# Fitting a nanobody to a Burkholderia monooxygenase

How can one binder satisfy charged groups, greasy patches and exposed backbone at once? That was the problem posed by this site on an antibiotic biosynthesis monooxygenase from Burkholderia. Its helices mixed acidic side chains with small nonpolar ones, alongside hydrophobic strand residues and a largely polar N-terminal segment. Covering such a surface displaces water, and buried polar groups need new partners.

The target sequence: MSKVDHHSRNCEQEVMLVISIQTLPGKGHEQIAAYEKLAPLVRAEQGCLQYDLHSVVGDENRFVLIERWASTEALAAHDVTPHMIAADAHSPTFRAAPARVLQLAPDSLA

The starting binder, a nanobody of 125 residues: EVQLVESGGGVVQPGGSLRLSCAASGFTFRFYWMSWVRQAPGKGPEWVSSISRRGYLLLYADSVKGRFTISRDNSKNTLYLQMNSLRPEDTALYYCARDEVYISGGVLLIDIDHSSQGTLVTVSS

The two are predicted to dock like this:
Amino acid sequence: MSKVDHHSRNCEQEVMLVISIQTLPGKGHEQIAAYEKLAPLVRAEQGCLQYDLHSVVGDENRFVLIERWASTEALAAHDVTPHMIAADAHSPTFRAAPARVLQLAPDSLA
Amino acid sequence: EVQLVESGGGVVQPGGSLRLSCAASGFTFRFYWMSWVRQAPGKGPEWVSSISRRGYLLLYADSVKGRFTISRDNSKNTLYLQMNSLRPEDTALYYCARDEVYISGGVLLIDIDHSSQGTLVTVSS
């Protein structure tokens, strides 16, 4: 019972994520520094289409990260990279809570 | 030692709901993907759902999409499966599993290294 396959019919769909981040008071610069260190590594990953951090106007402790991935497999591979595991171990030291994630449908509504 | 203890099984009528929980200990829960697997009487194990470390990626077998919701609370070391609109074919022993996820040949593979003993879900009128 150690292996279960996911059929390829579940891959090849673009994944779009919106991630809301709240830092501890006065720690917004640590989120920015972590992103600046991490972003070149993430953008070099196979299937990374977008990895952009935005500050929220009027709140120095709040950010939104926009991610787009070519497939669910690309996002899964990203999740287990050494640099993401290390980043996730570090982020609780400057974040007020775990980030909140929305996955968006890839096509915009008309 | 790695321990996974599930709960929440029982007997429900078709169309009913159940929520399964899986309490994890003996490892750093937030660093692992987690999965639900079920085994119907006389059948082999069937993957149901997986959730990534941070909960950013949720995967479902086609047979349960739209009816089941996987979630996790990393602060409580707990994995959940909300099962709605239950059908007789959902009757099975449900267990949670820690897995090592990898990509081979463009296919996302689940490699379970530890699992719970299981909780019985029976859907019958």

No experiment stands behind these structures or binding outcomes; all are computed predictions. Residues are numbered sequentially along each chain, without an antibody numbering scheme. Every mutation was made in the binder, and each variant was built from and compared with the best design so far, called the reference.

## 1. Y102→G

The series began with Y102→G. The predicted outcome was a large loss of affinity. The tyrosine had rested against target K3, and with glycine the binder could not be placed reliably. Removing the ring may have cost both a packing surface for the lysine and some stiffness in the binder's loop.

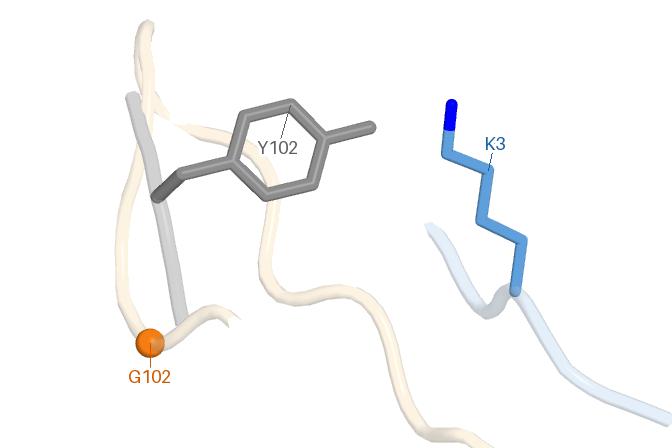
Y102→G near target K3, with the variant laid onto the earlier pose, the old side chain in gray, the new residue in orange and the target in blue. The close-ups each come from a single predicted structure, whose polar contacts are dashed; only those that persist from model to model count as bonds in the text.

## 2. L108→I

For L108→I, the computed binding verdict was favorable. Leucine had touched target H6 and A76 and formed a backbone hydrogen bond with H6. Isoleucine lacked that bond in this model but kept the packing and reached target E73, while binder I103 gained contact with A76. Branching nearer the backbone may have suited this helical surface. The variant became the reference.

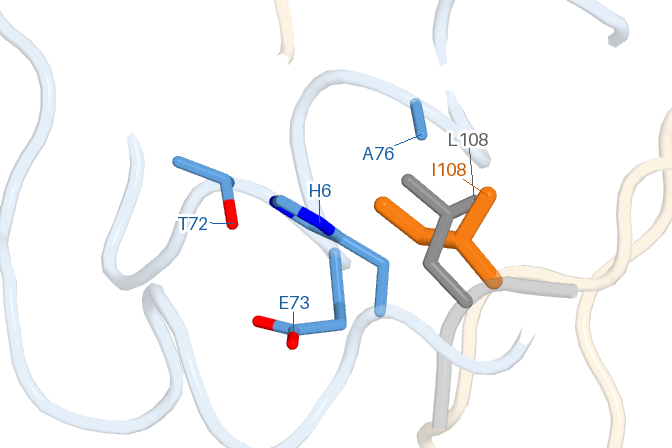
L108→I among target H6, T72, E73 and A76.

## 3. Y56→M

The binder with Y56→M was predicted to underperform the reference by a wide margin. Both side chains lay against target L17, I19 and V101, so the contacts alone did not explain the drop. Perhaps a flexible thioether filled this hydrophobic patch less well than a rigid, flat ring.

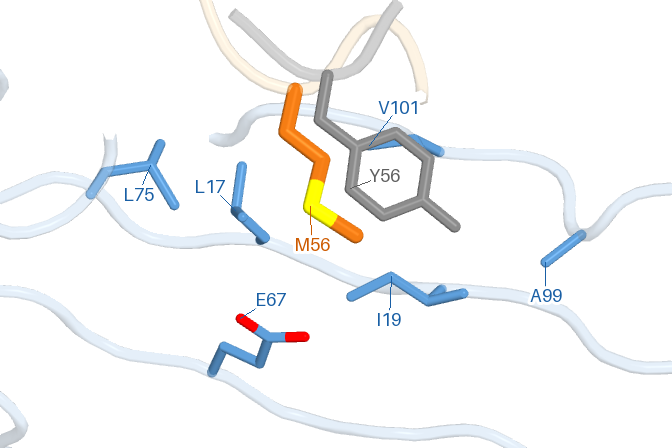
Y56→M with surrounding target residues, including L17, I19 and V101.

## 4. I112→L

Built from the reference, the I112→L variant was modelled as much the weaker binder. Isoleucine had made a backbone hydrogen bond with target S2, whereas leucine simply leaned on S2 and V4. Binder I108 also lost its hold on target E73 and A76, suggesting that a small change in shape had shifted more of the loop.

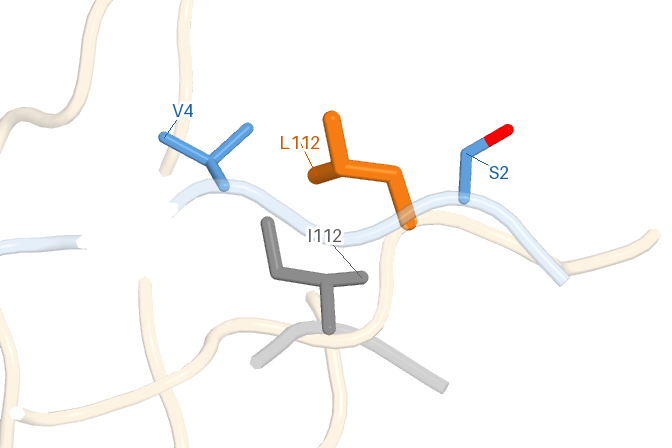
I112→L beside target S2 and V4, with the old binder laid onto the new pose.

## 5. V101→T and I110→F

Together, V101→T and I110→F appeared to impair predicted binding. Binder residue 101 still only grazed target V80, and residue 110 kept its backbone hydrogen bond with target V4. Elsewhere, binder V107 lost contact with target H7. That may have contributed, but neither mutation could be blamed individually.

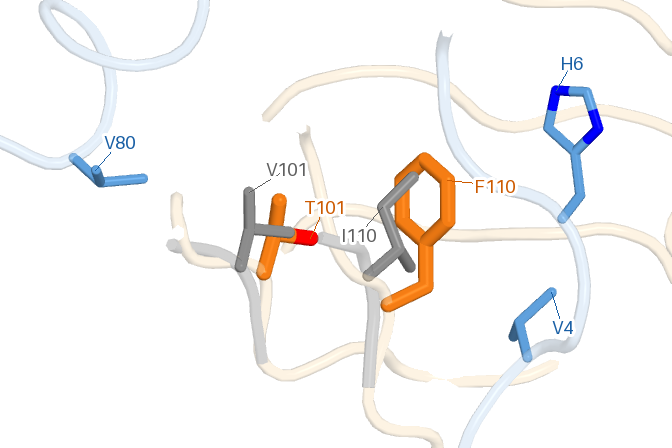
V101→T and I110→F with target V4, H6 and V80.

## 6. W33→R

Next came W33→R, and the prediction was a large loss of affinity. Tryptophan had covered target A76 and D79 while hydrogen bonding to D79. Arginine might seem a natural partner for an aspartate, yet no dependable complex emerged. A positive charge apparently could not replace a broad ring with a well-placed donor.

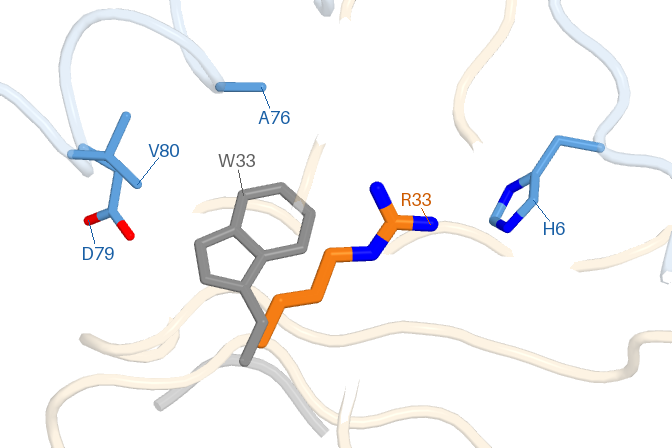
W33→R near target H6, A76, D79 and V80.

## 7. Y56→Q

On Y56→Q, the modelled verdict was unfavorable. Glutamine still reached the tyrosine's partners, target L17, I19 and V101. This polar residue suffered a milder setback than methionine had, so hydrophobicity alone was a poor explanation. Both replacements lacked the aromatic ring, a plausible shared cause.

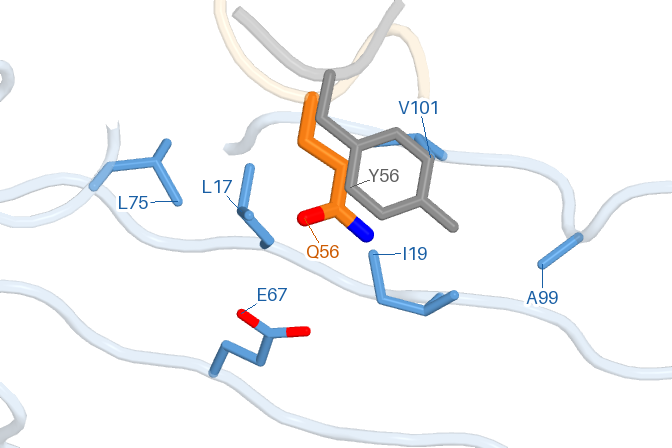
Y56→Q amid target L17, I19, E67, L75, A99 and V101.

## 8. R53→Y

The binder carrying R53→Y fell far short of the reference in predicted affinity. Arginine had formed salt bridges with target D79 and D88, donated a hydrogen bond to the D79 backbone, and lain along D79 and I85. Tyrosine left the binding arrangement uncertain, probably because a neutral ring could not serve these acidic groups.

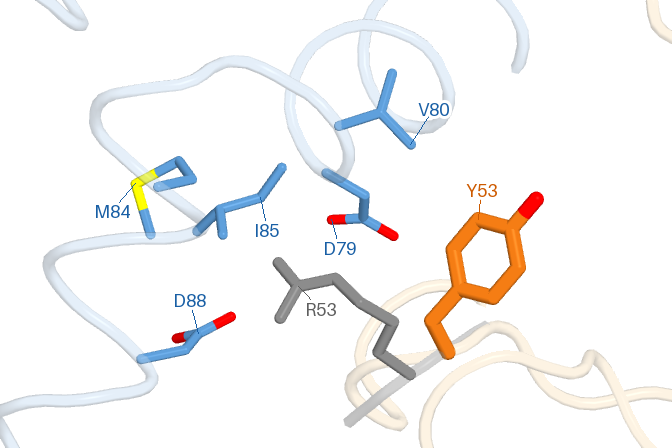
R53→Y beside target D79, V80, M84, I85 and D88.

## 9. R53→Q

The R53→Q variant, made from the same reference, was computed to be a far weaker binder. Glutamine can donate hydrogen bonds, but it is shorter than arginine and cannot form salt bridges with target D79 and D88. Again no trustworthy placement was found. Both results at this position pointed to a need for charge and reach.

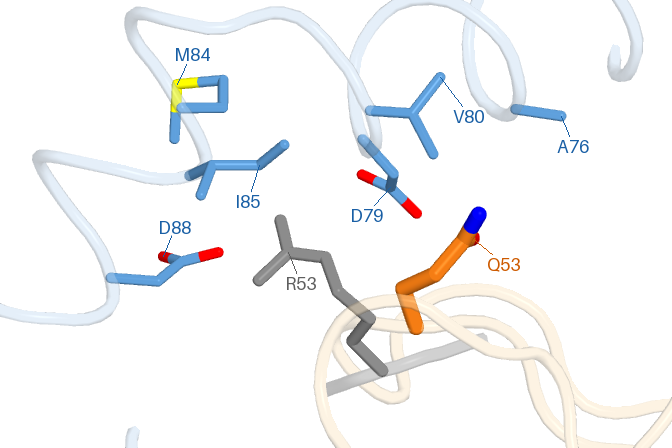
R53→Q with nearby target residues, including D79, I85 and D88.

## 10. W33→H

In the calculations, W33→H appeared to impair binding severely. Histidine retains an aromatic ring and a possible donor, but the model gave no convincing complex in place of the one where tryptophan met target A76 and D79. Taken with the arginine result, this suggested that the indole's size and geometry mattered.

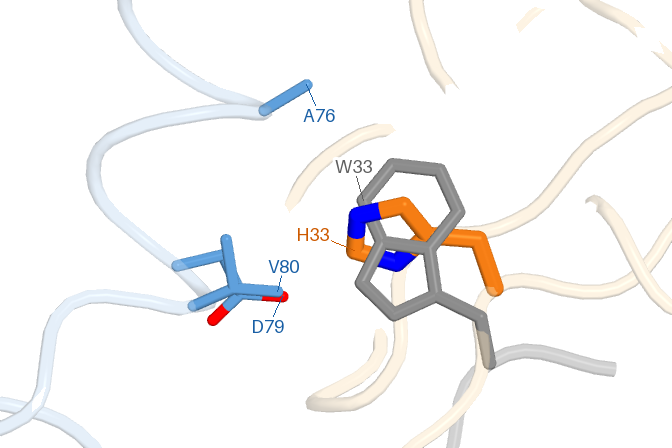
W33→H next to target A76, D79 and V80.

## 11. R54→Y and Y56→W

R54→Y and Y56→W came as a pair. Their predicted outcome was a steep loss of affinity. Binder R54 had formed salt bridges with target D79 and D88, and Y56 had covered target L17, I19 and V101. The variant had no well-defined binding mode. Lost charge, excess bulk or both could have been responsible.

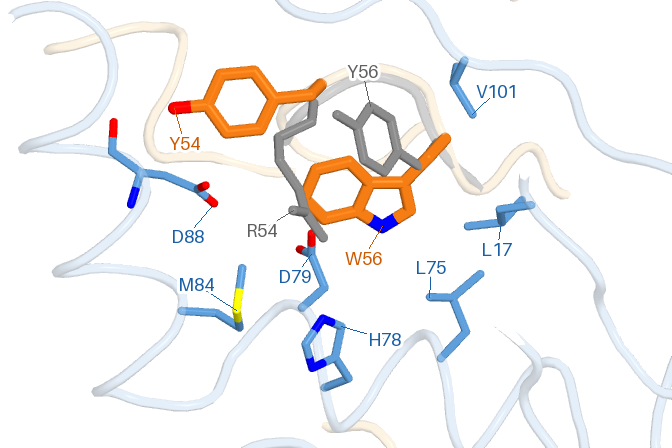
R54→Y and Y56→W laid onto the earlier pose, near target residues including L17, D79, D88 and V101.

## 12. L109→I

For L109→I, the predicted verdict on binding was favorable. Leucine had only brushed target V4, while isoleucine settled against target D5. Beta-branched residues favor extended backbones, which may have helped this stretch lie along the target's N-terminal strand. The new reference carried both L108→I and L109→I.

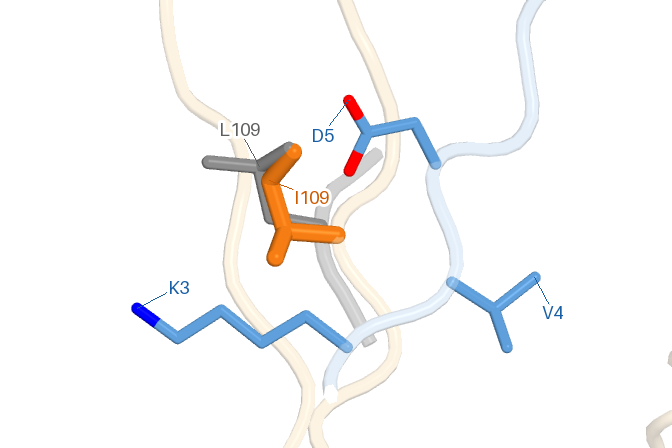
L109→I alongside target K3, V4 and D5.

## 13. I103→V and I112→F

The binder with I103→V and I112→F roughly matched the reference in computed affinity. Valine preserved the packing against target A76 and A77. In this reference, binder I112 rested on target M1; phenylalanine kept that contact, added target S2 and V4, and made a backbone hydrogen bond with S2. The extra contacts brought no net benefit, although opposing effects could have cancelled. Neither mutation was kept.

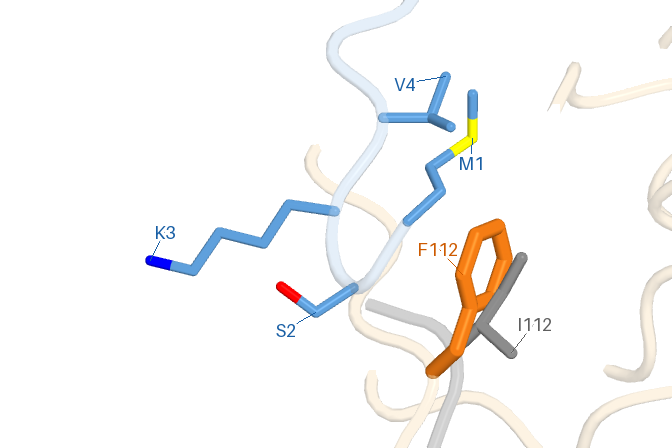
I112→F beside target M1, S2, K3 and V4.

## 14. I103→W

The I103→W variant came out as much the weaker binder in the prediction. Isoleucine had sat on target A76 and A77, whereas tryptophan met E73 and A77. A new contact between binder V101 and target V80 did not compensate. The small alanine patch seemed better suited to a compact side chain.

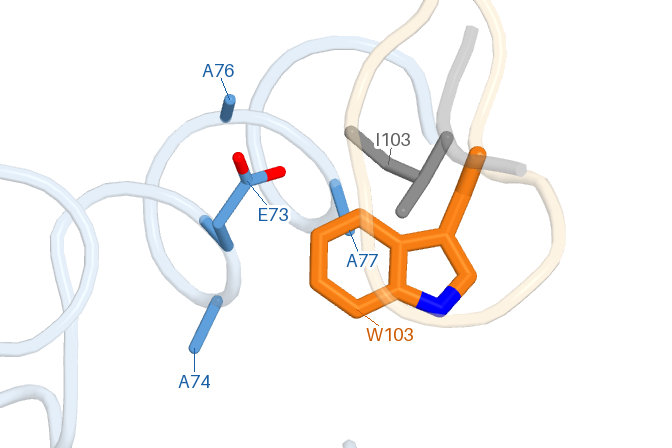
I103→W near target E73, A74, A76 and A77.

## 15. I112→H

I112→H appeared to weaken modelled binding. Histidine exchanged the contact with target M1 for packing against S2 and V4 and a hydrogen bond to S2, though not one between backbones. Meanwhile, binder I109 lost touch with target D5. As with leucine here, the cost may have arisen elsewhere in the loop.

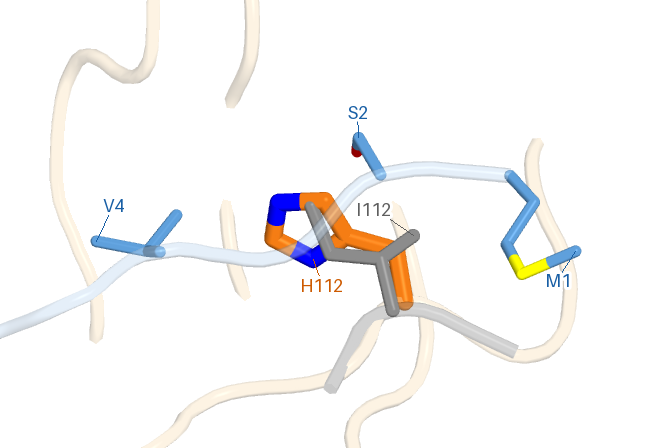
I112→H with target M1, S2 and V4.

## 16. F31→D and I112→T

F31→D arrived together with I112→T. The predicted outcome was a gain of affinity. Phenylalanine had leaned on target A89, while aspartate only skimmed target I85. Threonine gave up target M1 and formed a backbone hydrogen bond with S2.

Elsewhere, binder R53 gained a hydrogen bond from its backbone to target D79, and binder I108 reached target T72, although binder R30 lost its bond to the backbone of target D88. The binder may have seated itself better overall, but neither mutation was tested alone. Both were carried forward.

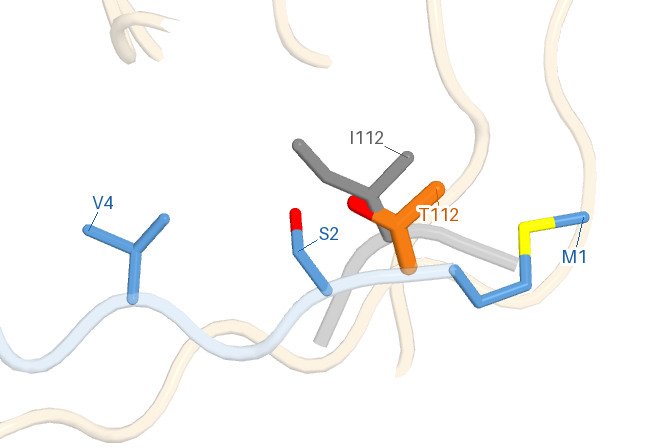
I112→T next to target M1, S2 and V4.

## The resulting design

The best design combined F31→D, L108→I, L109→I and I112→T. It was predicted to bind far better than the start, and its interface was modelled with confidence.

Its sequence: EVQLVESGGGVVQPGGSLRLSCAASGFTFRDYWMSWVRQAPGKGPEWVSSISRRGYLLLYADSVKGRFTISRDNSKNTLYLQMNSLRPEDTALYYCARDEVYISGGVIIIDTDHSSQGTLVTVSS

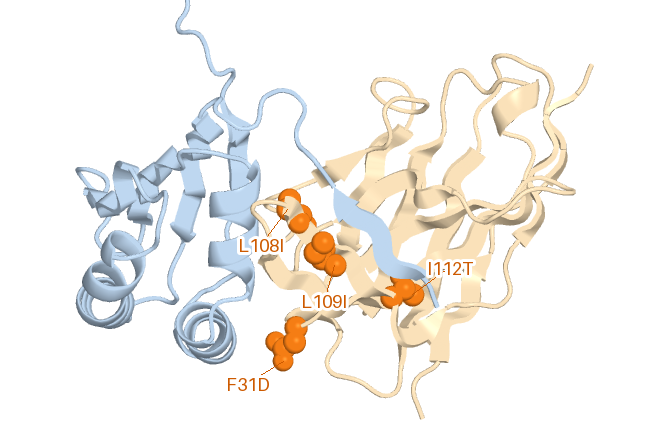
The whole final complex, with the target in pale blue, the binder in pale orange and the side chains that differ from the start as orange spheres.

## What this target wants from a binder

Against the target's helices, the predictions favored arginine at binder position 53, facing D79 and D88, and tryptophan at 33, spanning A76, D79 and V80. Binder R54 shared the acidic partners, though it was never changed alone. Tyrosine was preferred at binder position 56, over the hydrophobic strand patch, and at 102, beside target K3.

In the binder's long loop, the predictions favored compact, beta-branched residues: isoleucine at 103, 108 and 109, and threonine at 112 when accompanied by D31. In the final model, the backbones of binder I108, I110 and T112 paired with target H6, V4 and S2, respectively.

The calculations argued against neutralizing binder position 53, replacing the rings at 33, 56 or 102, putting tryptophan at 103, or using leucine or histidine at 112. Extra contacts at a mutated residue did not guarantee better predicted binding, so each change was best judged together with what its neighbors gained or lost.